Engineer: The target is a thioesterase domain-containing protein. What is its site like?

Target: MTTLWISHTQPRRIRRSPPHHPSCIHASTLVYKAVCTMQVTIRPHHLAANGYLHAGTVVTLADTACGFGCLASLPEGAHNFTTIELKSNFLRTATSGRLRATATLVHGGRRTQVWDATVVDDDERTLALFRCTQMLLYPK

Starting binder: DDTLRKMIKFVKEQLKGKIKAYNDLLEAYNDKDPSEEEKKRAKQALINVESQIDFLMDLLEDLEEEAKEKN

Predicted starting complex, target first:
């Protein structure tokens, strides 16, 4: 299983397993071979005037986790990607503590990847669901 | 290939794109005499893009600080 850890509030070592790791196979599905986890501490500028998180903060955390997962899971010959579709469902909000996005590879094709991400708070309550499709870019 | 360097490069590219999008929205907002509906939509889009820029700038700062500690 490939896992990346990033913290906004304290310097942390970014830990990463060797990039191959489709070998981290879930018993339930092949599509959960790659995982990227990111974490950020809520800061005052993440909050809207009403004291709740900006939707942009939540969606960007999820999108970035998916992007890092995609970069770590690029198939042979691909050098980058571009996101061609995304969707968010905002279920709850938070005012303090940490946000954790866990991005999981759902489809790892030659031309596209699909990633799911879930954003949770410190109490493991789901704040958002996110899915995106990346088009993989190959040299001409 | 250094994963941290790849992540920093990715975040910088995302930031450039979001900053360009912000500036394009701001130009459209200030260009001509937009309707009140157009102003409202542009303002909402600007707020949303701004929050994305703020997140990416925070992330980039943390990643670059991590890179300095590794060197």
């Amino acid at each position: 299983m490939t896992t990346l850890w990033i913290s906004h509030t304290q310097p942390r070592r970014i830990r990463r397993s060797p990039p191959h790791h489709p070998s981290c196979i879930h018993a339930s599905t092949l599509v959960y071979k790659a995982v990227c986890t990111m974490q950020v501490t809520i800061r005052p500028h993440h909050l809207a005037a009403n004291g709740y998180l900006h939707a942009g903060t939540v969606v960007t955390l999820a999108d970035t986790a998916c992007g890092f997962g995609c970069l770590a899971s690029l198939p042979e010959g691909a050098h980058n990607f571009t996101t061609i579709e995304l969707k968010s469902n905002f279920l709850r909000t938070a005012t303090s503590g940490r946000l954790r996005a866990t991005a999981t590879l759902v489809h790892g094709g030659r031309r596209t990847q699909v990633w799911d991400a879930t954003v949770v708070d410190d109490d493991e309550r789901t704040l958002a669901l996110f899915r995106c499709t990346q088009m993989l870019l190959y040299p001409k | 290939d250094d994963t941290l360097r790849k992540m920093i490069k990715f975040v910088k590219e995302q930031l450039k794109g979001k900053i360009k999008a912000y500036n394009d929205l701001l130009e459209a907002y200030n260009d001509k005499d937009p309707s009140e509906e157009e102003k409202k939509r542009a303002k909402q889009a600007l707020i949303n893009v701004e929050s994305q820029i703020d997140f990416l700038m925070d992330l980039l700062e943390d990643l670059e600080e991590e890179a300095k500690e590794k060197n």

Analyst: It is mostly helical, with strand and loop residues alongside, and the 71-residue minibinder meets it with two helices. All structures and outcomes here are computed, not measured.

Engineer: What about changing Q to E at position 52 of the binder, where the second helix rests on target G56 and T60?

Analyst: The modelled interface holds level. The pose shifts, and E52 keeps target G56 but loses T60, so the amide seems dispensable. The starting design remains the current lead.

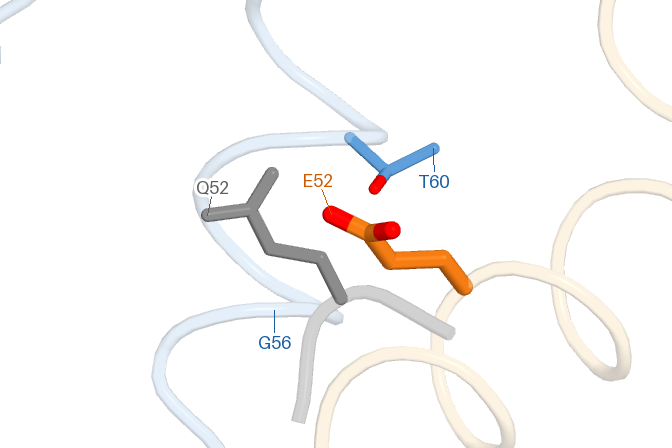
Q to E at position 52 near target G56 and T60, with the old side chain gray, the new one orange and target residues blue. In every panel, a dashed line is a polar contact in that particular model; the description keeps to bonds found in a majority of the models.

Engineer: Take F to L at position 10, L to K at 56 and K to M at 70. F10, in the first helix, packs against target G67, F68, L71 and F81, L56 meets target T60, and K70 grazes target I14.

Analyst: The modelled interface deteriorates. L10 loses target G67, K56 hydrogen-bonds to target T64, and M70 has no stable partner. Leucine may cover the hydrophobic patch less well than a ring, though the other changes could contribute.

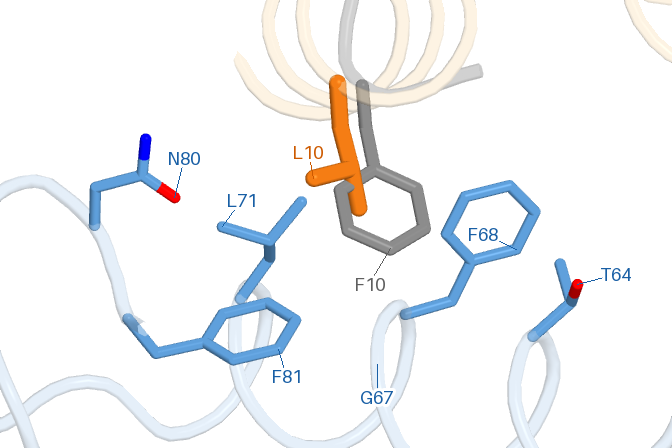
F to L at position 10, with target G67, F68, L71 and F81.

Engineer: And F to D at position 10, on that same patch, with D to G at 54, which lies against target H45?

Analyst: The modelled interface deteriorates sharply, and the binder cannot be placed reliably. Burying a carboxylate among hydrophobic residues is costly, and glycine can weaken a helix, so either could be responsible.

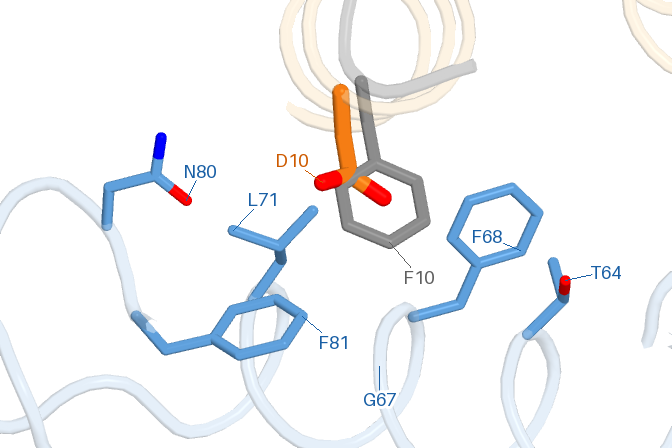
F to D at position 10, with target G67, F68, L71 and F81.

Engineer: What of F to Y at position 10 alone, again facing target G67, F68, L71 and F81?

Analyst: This improves the modelled interface and becomes the current lead. In a shifted pose, Y10 retains target F68, L71 and F81 but leaves G67. The retained ring probably preserves the packing, though the contacts don't explain what the hydroxyl adds.

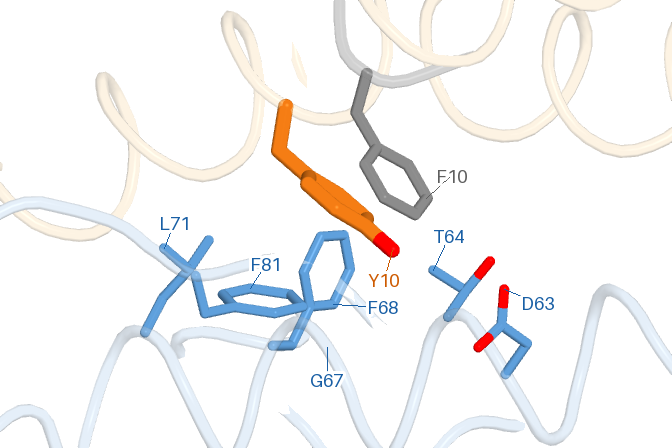
F to Y at position 10, with target G67, F68, L71 and F81.

Engineer: How about T to V at position 3, a first-helix residue with no steady target contact?

Analyst: The modelled interface is essentially unchanged, so T3 stays. The pose moves, but V3 finds no lasting partner either, which may be why it matters little.

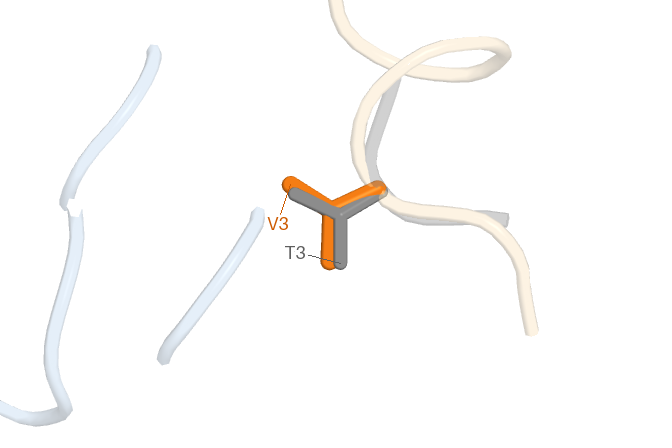
T to V at position 3, with the old binder overlaid on the new pose and no target residue near enough to draw.

Engineer: Consider Y to D at position 22 with F to M at 55. Y22 brushes target L4, while F55, in the second helix, packs against target V40, T60 and L61.

Analyst: The modelled interface improves, and both changes enter the current lead. D22 has no steady contact, and M55 keeps target V40 and T60 while trading L61 for H46. As the pose shifts, binder Y10 gains target T64 and G67, binder D58 hydrogen-bonds to target H46, and binder L59 leaves target F68. Flexible methionine may let the helices settle better, but neither change is isolated.

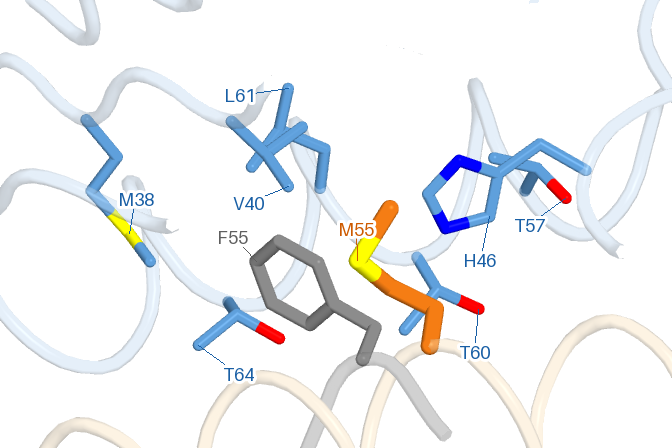
F to M at position 55, with target V40, H46, T60 and L61.

Engineer: What happens with K to M at position 6 and S to H at 51? K6 skims target L71, and S51 sits against target H54.

Analyst: This pair makes the modelled interface deteriorate. Yet M6 packs against target L71, and H51 meets target H46 and H54 and hydrogen-bonds to the target's L47 backbone. Binder I47 and N48 also reach target H54. These added contacts leave the decline unexplained.

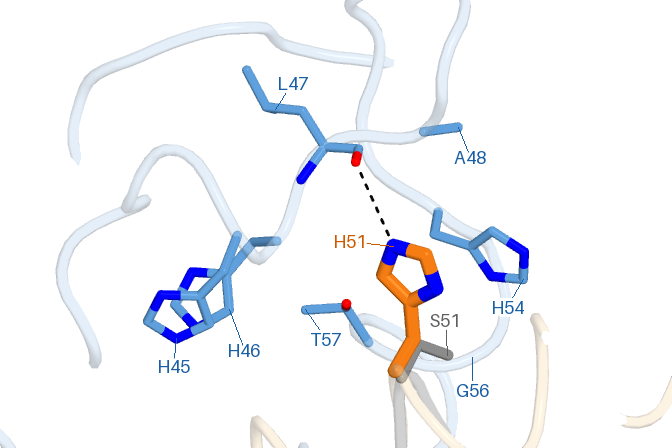
S to H at position 51, with target H46, L47 and H54.

Engineer: Suppose we change N to R at position 48 and Q to M at 52. N48 hydrogen-bonds to the backbone of target G56, and Q52 leans on that glycine.

Analyst: The modelled interface stays about even, and the current lead stands. M52 still meets target G56, while R48 only grazes it. The pose shifts, taking binder L59 and D62 off target T2. Apparently the N48 hydrogen bond is not essential.

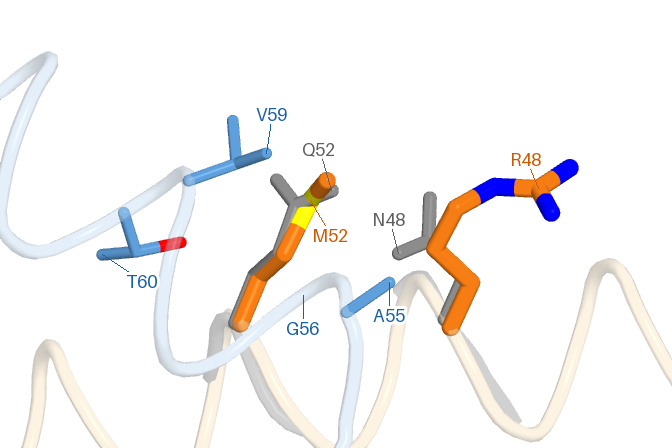
N to R at position 48 and Q to M at 52, with target G56 and T60.

Engineer: What about Q to K at position 14, N to E at 48 and Q to E at 52? Q14 lightly touches target D63, and the other two engage target G56.

Analyst: Here the modelled interface deteriorates, although K14 forms a salt bridge with target D63. E52 keeps target G56, but E48 loses the hydrogen bond. Glutamate at 52 was tolerated alone, so perhaps neighbouring negative charges are the trouble, though K14 cannot be excluded.

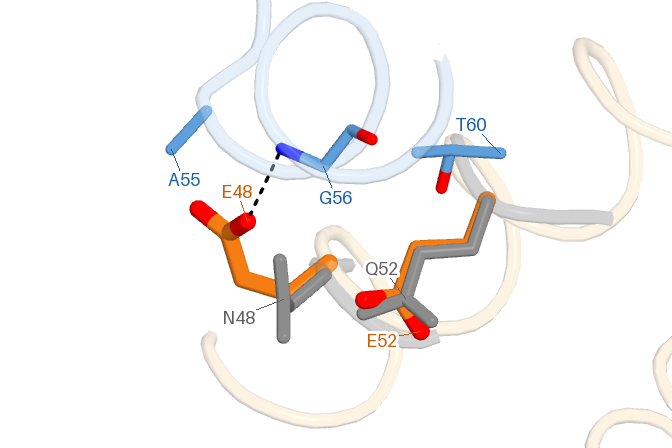
N to E at position 48 and Q to E at 52, with target A55, G56 and T60.

Engineer: Take T to V at position 3, L to I at 59 and E to M at 66. L59, in the second helix, packs against target T2, M38 and T64, and the others now lack steady contacts.

Analyst: Together they improve the modelled interface, and all join the current lead. I59 keeps target M38 and T64 and exchanges T2 for F68. V3 remains free, M66 brushes target T2, and binder Y10 loses target T64. Isoleucine's branching may fit this hydrophobic spot better. Valine alone did little earlier, but M66 could share the credit.

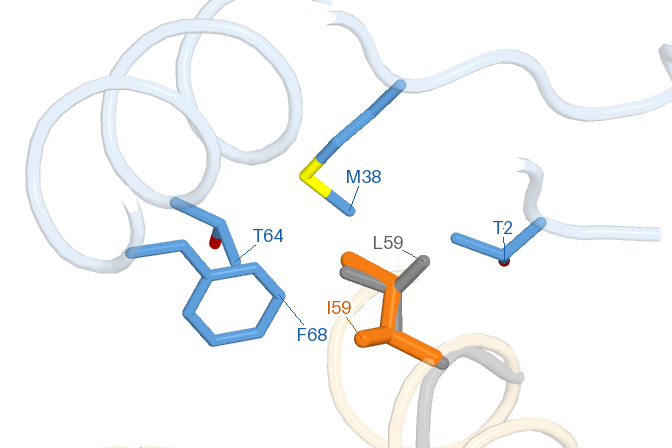
L to I at position 59, with target T2, M38, T64 and F68.

Engineer: And M to I at position 7, Q to T at 52 and I to H at 59? M7 packs against target L4, I6 and F68, Q52 against target G56, and I59 against target M38, T64 and F68.

Analyst: The modelled interface deteriorates severely, leaving no trustworthy pose. Polar histidine may suit the hydrophobic spot poorly, and isoleucine may lack methionine's reach, but the causes cannot be separated.

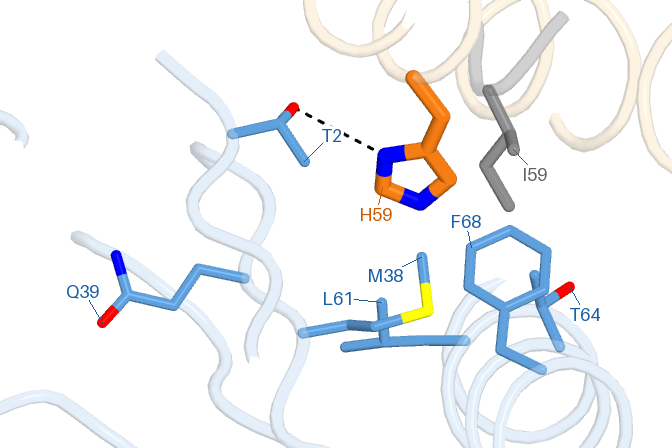
I to H at position 59, with target M38, T64 and F68.

Engineer: Consider M to V at position 55, D to E at 58 and D to S at 62. M55 meets target V40, H46, T57 and T60. D58 hydrogen-bonds to target H45 and H46, and D62 to target T2.

Analyst: With these, the modelled interface deteriorates. V55 retains only target T57 and T60, E58 trades the histidines for a salt bridge with target R43, and S62 loses T2. Small packing gains elsewhere apparently cannot offset the reduced reach and lost hydrogen bonds.

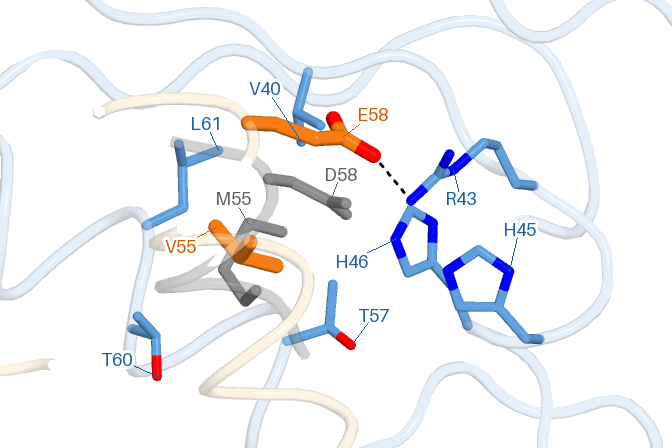
M to V at position 55 and D to E at 58, with target V40, R43, H45 and H46.

Engineer: What of S to M at position 51, D to V at 54 and K to R at 70? S51 touches target H54, D54 touches target H45, and K70 has no stable partner.

Analyst: The modelled interface deteriorates in this variant. Each position keeps its former contacts, if any, but binder M55 loses target H46. Greasier side chains may sit poorly beside these histidines, although no single change is implicated.

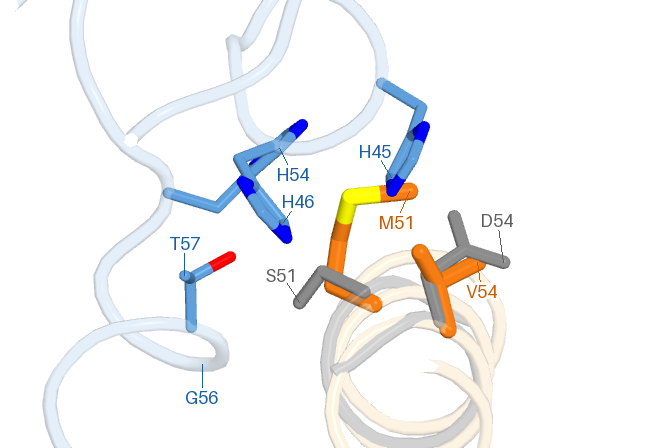
S to M at position 51 and D to V at 54, with target H45, H46 and H54.

Engineer: How about K to R at position 6, S to Y at 51 and M to H at 66? K6 grazes target L71, S51 meets target H54, and M66 grazes target T2.

Analyst: The modelled interface neither improves nor deteriorates appreciably, so nothing is kept. Y51 spreads over target H45, H46, L47 and H54 and hydrogen-bonds to the L47 backbone. R6 skims target L71 and L74, and H66 loses T2. Bulk evidently can fit at 51, but its extra contacts bring no net gain here.

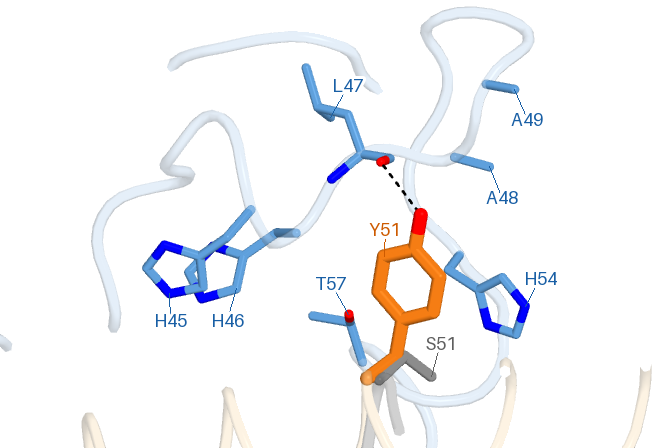
S to Y at position 51, with target H45, H46, L47 and H54.

Engineer: What does I to R at position 59 do alone, where isoleucine packs against target M38, T64 and F68?

Analyst: The modelled interface deteriorates greatly. R59 keeps only target M38, and the pose shifts. Binder M7 leaves target L4 for L71, binder M55 loses target H46, and binder D58 loses its hydrogen bond to target H45. A long, charged side chain probably cannot be buried here, so both helices are disturbed.

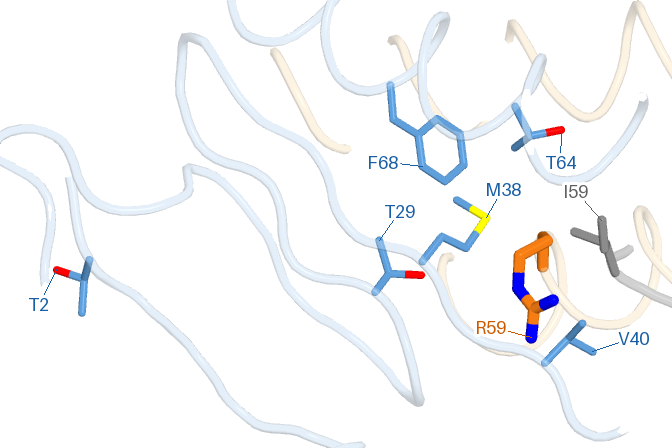
I to R at position 59, with target M38, T64 and F68.

Engineer: And D to S at position 54, where aspartate rests against target H45?

Analyst: The modelled interface remains much the same, and D54 stays. S54 just brushes target H45, suggesting that this contact contributes little.

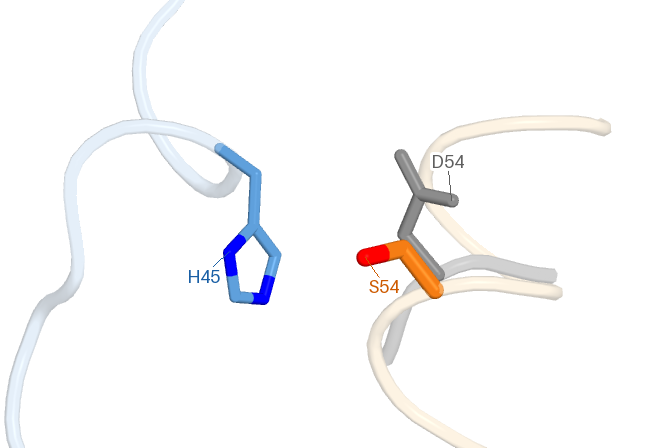
D to S at position 54, with target H45.

Engineer: Which design is best overall?

Analyst: The current lead, carrying V3, Y10, D22, M55, I59 and M66. Its modelled interface improves greatly on the start and is predicted with confidence.

Final binder: DDVLRKMIKYVKEQLKGKIKADNDLLEAYNDKDPSEEEKKRAKQALINVESQIDMLMDILEDLEEMAKEKN

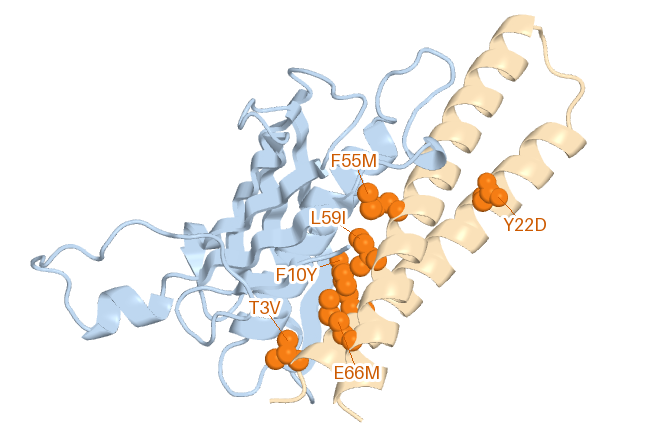
The final complex, with the target pale blue, the binder pale orange and side chains that differ from the start as orange spheres.

Engineer: So what does this target want from a binder?

Analyst: The predictions favor hydrophobic packing around target F68, supplied by binder M7, Y10, V11, I59 and L63. Position 10 does best with an aromatic ring, especially tyrosine, and 59 with a branched hydrophobic side chain. The best design also has flexible methionine at 55 reaching target V40 and H46, and aspartates at 58 and 62 hydrogen-bonding to target H45, H46 and T2, though their separate contributions are unresolved. Binder positions 3, 52 and 54 tolerate some substitution.

The predictions argue most clearly against arginine at 59. Less directly, they disfavor histidine there, leucine or aspartate at 10, a shorter side chain at 55, and paired glutamates at 48 and 52. Extra contacts around 51, or a new salt bridge, are not enough in themselves to improve the modelled interface.